# Designing a nanobody against a Spiroplasma BspA family protein

The surface this nanobody covers is made almost entirely of loops, where aromatic and aliphatic side chains lie among acidic ones. It belongs to a BspA family leucine-rich repeat surface protein from an unclassified Spiroplasma, and the sequence shown may be a single domain.

Target sequence: MSKTNVYQKIVLKRVAIPDLSKWNVEKVIDMRSMFAGAEKFNQDLSDWDTSNVKDMNFMFYDAKKFNQDLSVWKVEKVIEYIDFFWNSGVTDIKKMPKFNN

Starting nanobody: QVQLQESGGGLVQAGGSLRLSCAASERTLNNYAIGWFRQAPGREREFLAQITWLYGFTYYAESVKDRTTISRDNAKNTVYLEMNNLNADDTGIYFCAARDTSRISSPDDFDYWGQGTQVTVSS

Predicted complex (target, then binder):
Amino acid sequence: MSKTNVYQKIVLKRVAIPDLSKWNVEKVIDMRSMFAGAEKFNQDLSDWDTSNVKDMNFMFYDAKKFNQDLSVWKVEKVIEYIDFFWNSGVTDIKKMPKFNN
Amino acid sequence: QVQLQESGGGLVQAGGSLRLSCAASERTLNNYAIGWFRQAPGREREFLAQITWLYGFTYYAESVKDRTTISRDNAKNTVYLEMNNLNADDTGIYFCAARDTSRISSPDDFDYWGQGTQVTVSS
């Protein structure tokens, strides 16, 4: 990943990573690459309202320590999720959001 | 399902460069990533680089990232590997491989493999 994503911008602007579980994401449509390359990130985001998201491509791509259960996410509108958990800390497919194929 | 054919191997002088091609038989690669690996005599197969087809996201092994470029040509269904500043340790069989991007995997977890092409670096 050569481009700066949302997580990298937060790290650049802050000494400590805030508690992202409390963020209101209900109106977000595009989460592409949001945590790509986030090597130390492992916060519980299961309470996020993802019901309006359409794009989750590469969201946790190479997020090596990320290991949270996201199976409860509402992903009915997601049309793209290429390499969502590739090389992340998640190895159990049961933690994957239940994407439509 | 996905058939892969490498080309561009052969004898290369130390300090030179390699440029390998991986042609894919399938026309619908959107859900695939293509990777390059190599295997030196007596050693385990080593991941070098990968590229996701639809959006061209690249990933490089740390050991080679400073001198390696992976790219794709959508019109030719072909992925290329360039590696510069070669030395004797780069001698081996180079493989391209493909994997499905909808499943959880890692750099060593590819589904479809080419036959390989020999690269020999003379000192």

Numbering runs sequentially along each chain, without an antibody scheme. The nanobody's CDR2 loop sits around target F58, Y61, E80 and I82, while CDR3 follows the stretch from there toward target M96.

All structures and binding effects here are computed, and only experiments could confirm them. Each mutant is compared with the template, meaning the best design so far.

## Y59R

Problem: Does Y59R, in CDR2, weaken predicted binding?

Solution: Yes, greatly. Binder Y59 rests against target Y61, D62 and W86, whereas the arginine mutant has no reliable pose. A flat ring probably suits these aromatic neighbours better than a flexible, charged chain.

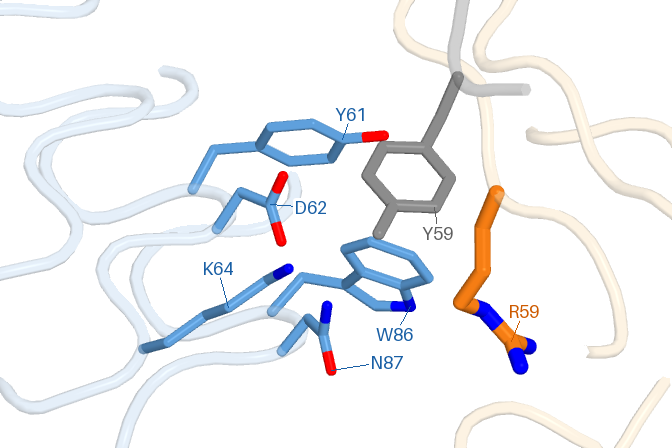
Y59R, with the old side chain gray, the new one orange, and target residues including Y61, D62 and W86 blue. In every panel, a dashed line is a polar contact in that particular model; some don't hold up in repeat predictions, and the text doesn't count them.

## T52Q

Problem: Before I order T52Q, in CDR2, is it expected to hurt binding?

Solution: Yes, predicted binding suffers badly. Binder T52 touches target F58, and with glutamine the complex becomes uncertain. The longer side chain may not fit beside that ring.

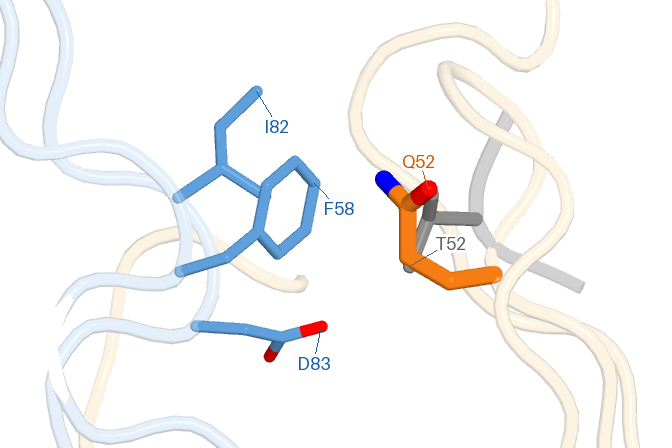
T52Q beside target F58, I82 and D83.

## R99Y

Problem: Does R99Y, in CDR3, strengthen modelled binding?

Solution: No, it gets much weaker. Binder R99 forms a salt bridge with target D83 and lies against W86. The mutant cannot be placed confidently, plausibly because tyrosine has no charge to pair with the aspartate.

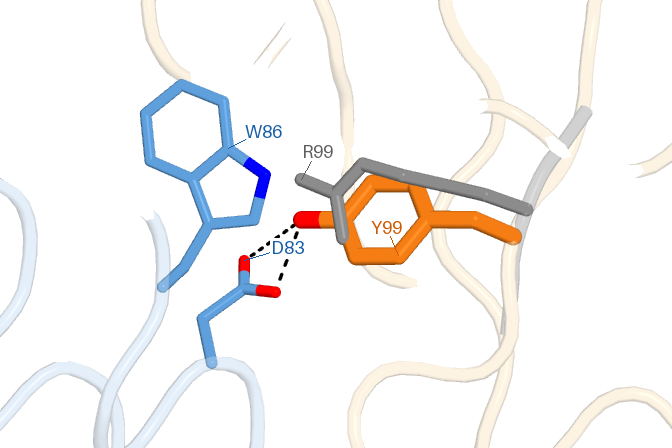
R99Y near target D83 and W86.

## I104F

Problem: Is I104F, in CDR3, predicted to weaken binding?

Solution: Yes, it is. Binder I104 nestles among target F85, V90, T91, I93 and M96, a largely hydrophobic patch. Phenylalanine is also hydrophobic but yields no dependable pose, suggesting that shape matters here.

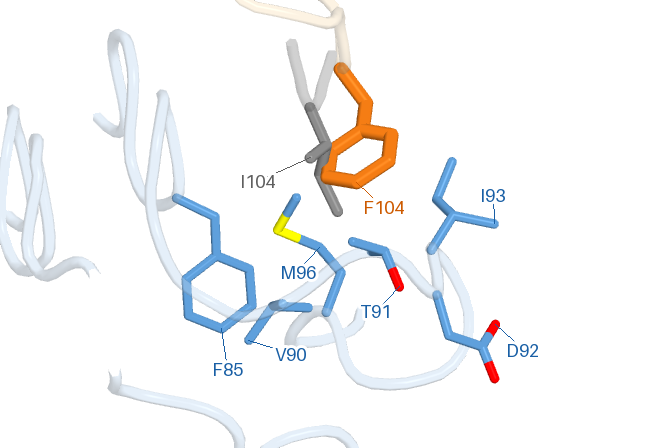
I104F among target F85, V90, I93 and M96.

## S105N

Problem: Before S105N, in CDR3, goes on the order sheet, does it hurt predicted binding?

Solution: Yes, severely. Binder S105 shares a backbone-to-backbone hydrogen bond with target N87, and the mutant's placement is unclear. Asparagine could make the same bond, so that contact alone does not explain the loss.

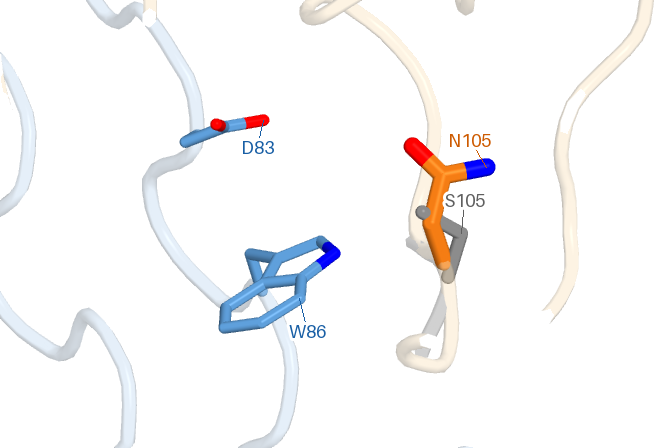
S105N with target D83 and W86.

## F57L

Problem: Does F57L, in CDR2, strengthen the nanobody's computed binding?

Solution: Yes, it does. Binder F57 touches only target F58, while leucine keeps that contact and also reaches M1 and Y61. The smaller, more flexible side chain may settle more easily against the target's rings. This mutant becomes the template.

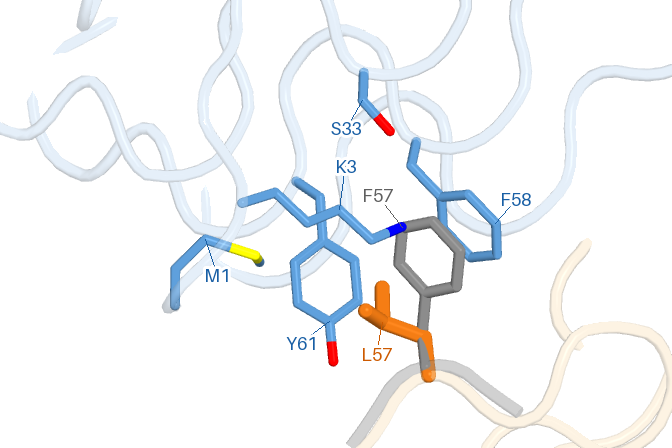
F57L beside target M1, F58 and Y61.

## I104Y

Problem: Does I104Y weaken modelled binding?

Solution: Yes, sharply. Isoleucine's packing in the patch around target V90 and I93 gives way to an uncertain pose. Tyrosine's rigid ring and polar hydroxyl may both be awkward on this oily surface.

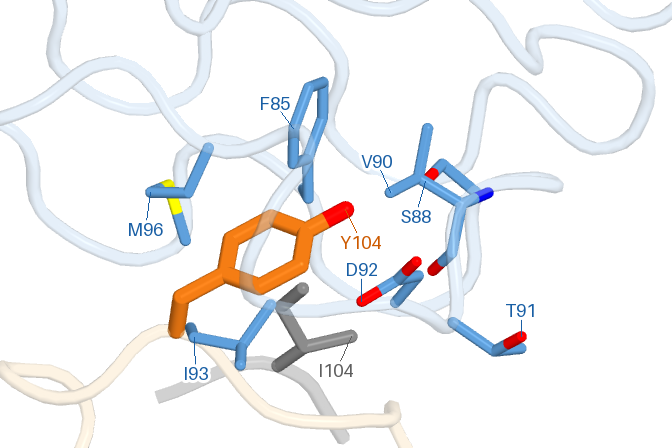
I104Y laid onto the earlier design's pose, near target F85, V90, I93 and M96.

## T101S

Problem: If I order T101S, in CDR3, should I expect binding to suffer?

Solution: Yes, the predicted loss is large. Binder T101 contacts target I82 and D83, and its backbone hydrogen-bonds to that of D83. Serine lacks only a methyl group, yet no trustworthy pose emerges. That methyl may provide packing or steady the loop.

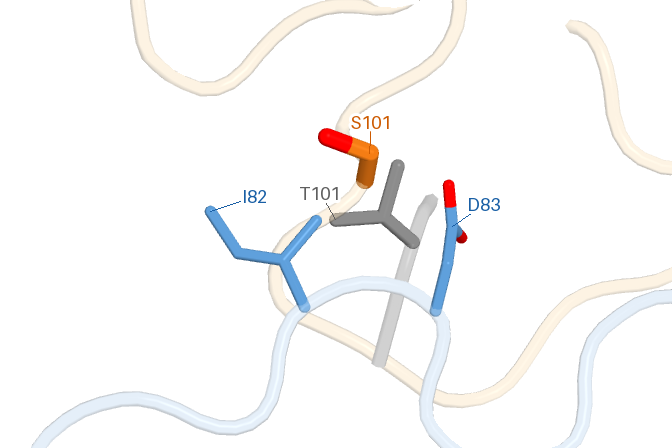
T101S next to target I82 and D83.

## Q50M

Problem: Does Q50M, in CDR2, strengthen predicted binding?

Solution: No, it becomes far weaker. Binder Q50 hydrogen-bonds to target Y61 and leans on W86. Methionine is similar in size but lacks the amide, which may be why the mutant finds no convincing position.

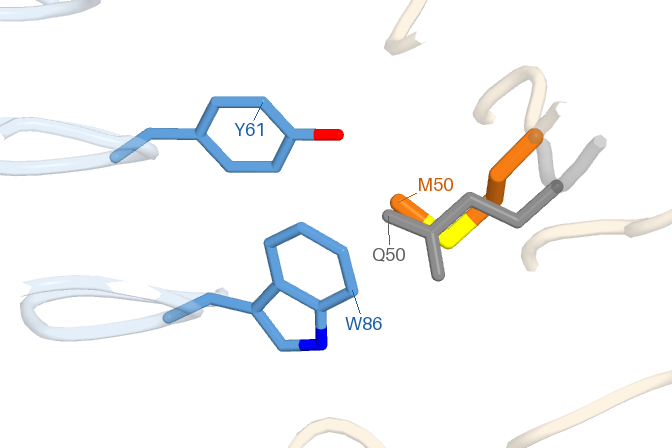
Q50M near target Y61 and W86.

## P107I

Problem: Does P107I, in CDR3, weaken computed binding?

Solution: Yes, by a wide margin. Binder P107 meets target W86 and N87, while isoleucine retains only W86. The lost contact need not be the cause, since a side chain that branches close to the backbone could also distort the loop.

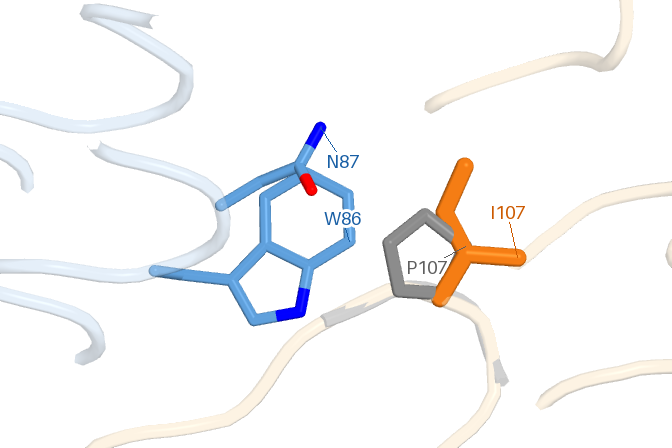
P107I beside target W86 and N87.

## Y55R

Problem: Before I order Y55R, in CDR2, tell me: does it hurt predicted binding?

Solution: Yes, a great deal. In the template, binder Y55 lies against target F58, E80 and I82 and hydrogen-bonds to E80. Arginine could in principle pair with that glutamate, but no reliable complex results. Charge seems a poor substitute for the ring.

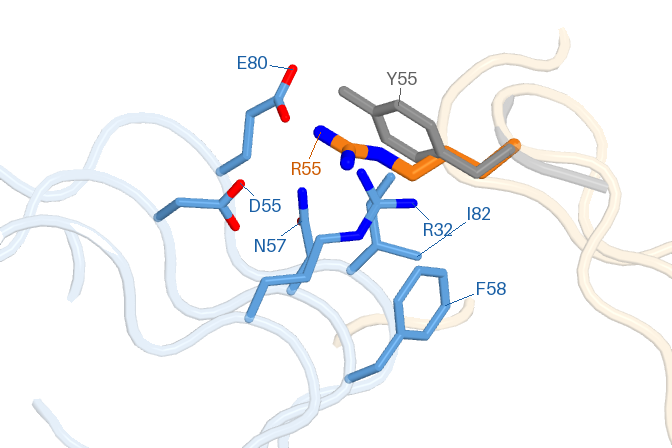
Y55R laid onto the earlier design's pose, near target F58, E80 and I82.

## I104L

Problem: Does I104L strengthen modelled binding?

Solution: No, it falls steeply. Leucine matches isoleucine in size, yet the fit against the target's hydrophobic patch is no longer confidently reproduced. The position of the branch appears to matter, beyond bulk or hydrophobicity.

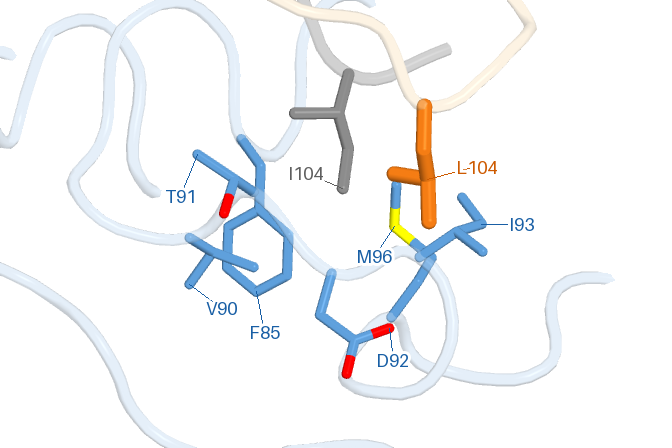
I104L laid onto the earlier design's pose, among target F85, V90, I93 and M96.

## Y55L

Problem: Is Y55L expected to weaken binding?

Solution: Yes, drastically. Leucine cannot make tyrosine's hydrogen bond to target E80, offers less surface to F58 and I82, and leaves the pose in doubt. Taken with Y55R, this suggests that the site prefers a ring bearing a hydroxyl, though neither mutant separates those features.

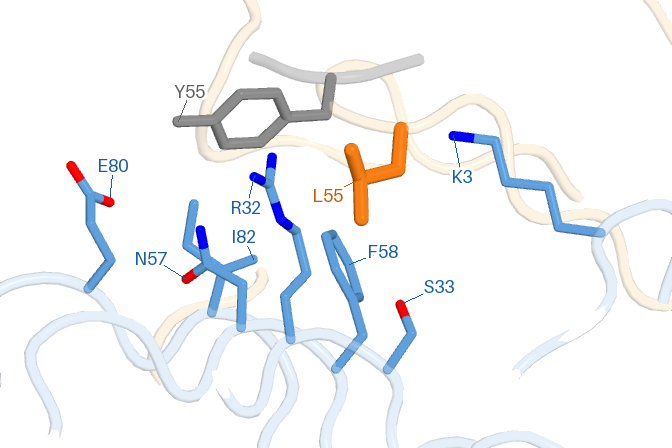
Y55L with target F58, E80 and I82.

## S102R

Problem: Before I add S102R, in CDR3, to the order, does it hurt computed binding?

Solution: No, it actually helps. Serine and arginine both touch target Y81, and binder Y59 loses its contact with target Y61, so the contacts do not explain the gain. Positive charge may simply suit this acidic region. S102R joins F57L in the template.

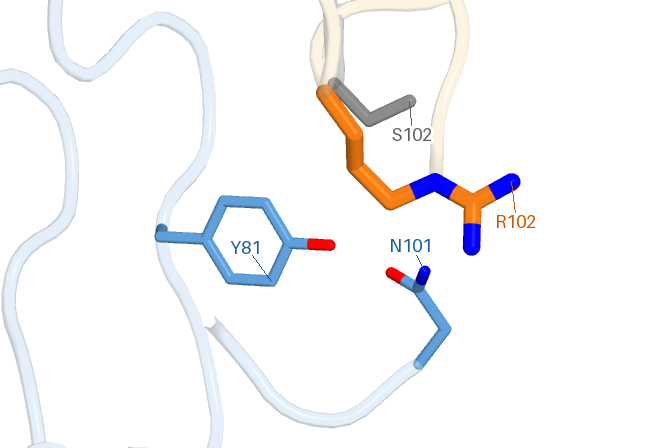
S102R near target Y81 and N101.

## P107R

Problem: Does P107R strengthen predicted binding?

Solution: No, it stays about the same. Like isoleucine, arginine keeps target W86 and loses N87, so that loss alone cannot account for P107I. A chain unbranched near the backbone may be easier to accommodate. The template keeps its proline.

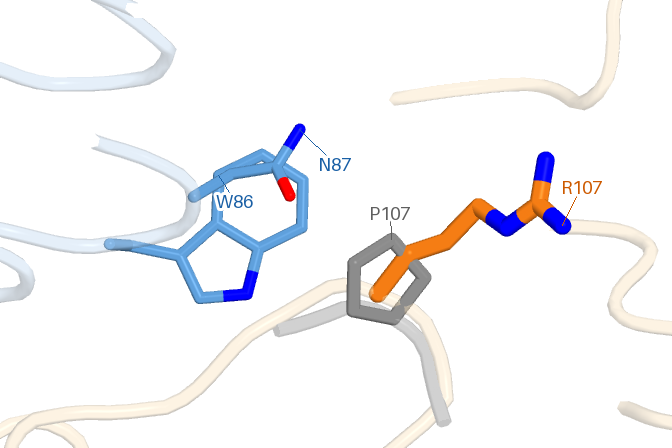
P107R beside target W86 and N87.

## L54K

Problem: Does L54K, in CDR2, weaken modelled binding?

Solution: No, it strengthens it. Binder L54 contacts only target I82. Lysine preserves that contact, presumably through its hydrocarbon stem, and adds packing and a salt bridge with target E80. The new charge pair is the likely benefit, and L54K enters the template.

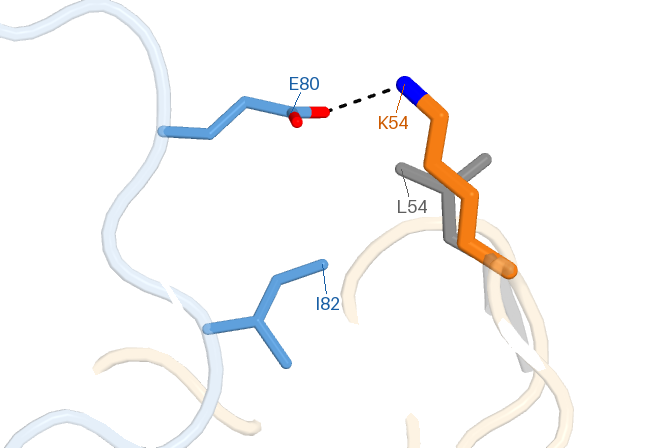
L54K next to target E80 and I82.

## R99N

Problem: Before ordering R99N, should I expect it to hurt binding?

Solution: Yes, predicted binding suffers heavily. Short, neutral asparagine cannot reproduce arginine's salt bridge to target D83, may not reach W86, and gives no secure pose. As with R99Y, the result points to a need for a long, positive side chain.

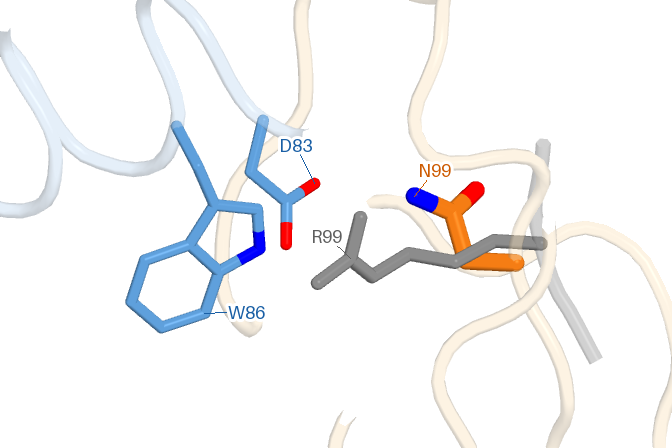
R99N with target D83 and W86.

## I104Y on the current template

Problem: With S102R and L54K now present, does I104Y strengthen computed binding?

Solution: No, it is again much weaker. This time there is a pose to inspect: tyrosine keeps target V90, T91, I93 and M96 and hydrogen-bonds to the backbone of V90 and T91, but loses F85. Binder Y59 gains a hydrogen bond to target N87, while binder Y55 and S105 lose theirs to target E80 and N87, respectively. The ring seems to buy local bonds by shifting the wider interface.

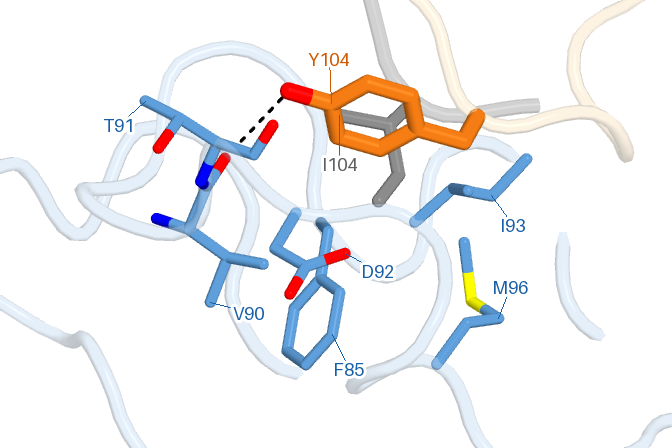
I104Y among target F85, V90, T91, I93 and M96.

## T101P

Problem: Does T101P weaken predicted binding?

Solution: Yes, greatly. Proline retains the contact with target I82 and the backbone hydrogen bond with D83, but no longer packs against D83. Elsewhere, binder K54 leaves target I82 and binder Y59 regains target Y61. As with serine, threonine's particular shape appears to be missed.

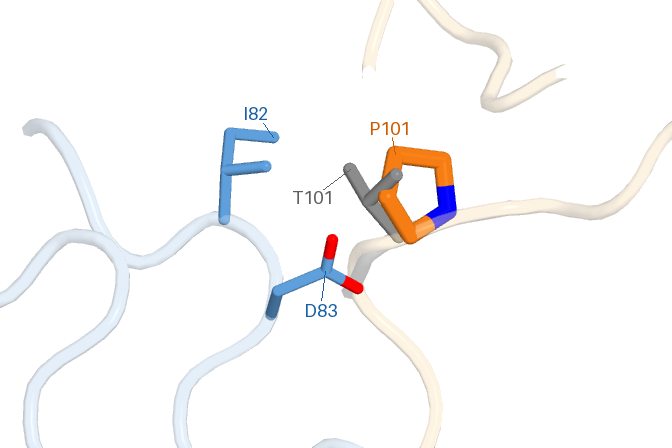
T101P beside target I82 and D83.

## The resulting design

The best design overall carries L54K, F57L and S102R, and is predicted to bind far better than the starting nanobody. Its interface is modelled with confidence, although binder L57 no longer touches target M1.

Final sequence: QVQLQESGGGLVQAGGSLRLSCAASERTLNNYAIGWFRQAPGREREFLAQITWKYGLTYYAESVKDRTTISRDNAKNTVYLEMNNLNADDTGIYFCAARDTRRISSPDDFDYWGQGTQVTVSS

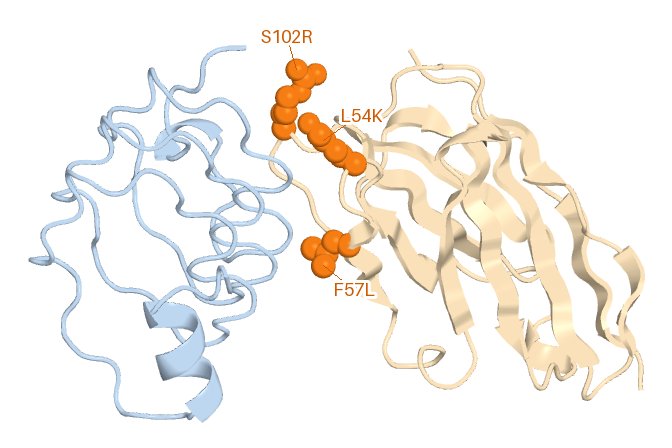
The whole final complex, with the target pale blue, the binder pale orange, and the L54K, F57L and S102R side chains as orange spheres.

## What this target wants from a binder

The predictions favor positive side chains facing the target's acids: binder R99 at D83 and binder K54 at E80, each also packing against a hydrophobic neighbour. Arginine is favored at binder position 102 too, for less clear reasons. Charge needs the right location, since arginine in place of binder Y55 or Y59 is strongly disfavored.

Around target F58, Y61 and W86, the models prefer those two tyrosines, along with the binder's hydrogen-bonding Q50, compact T52 and aliphatic L57. In CDR3, they favor keeping T101 and S105, which bond to the target's backbone, and I104 in the hydrophobic patch. Binder position 107 accepts proline or arginine, but isoleucine is costly.

The replacements to avoid, by these predictions, also include rings at binder position 104 and neutral residues at 99. Even I104L and T101S, conservative as they look, are expected to cost much of the binding, so those positions seem to need a close match in shape.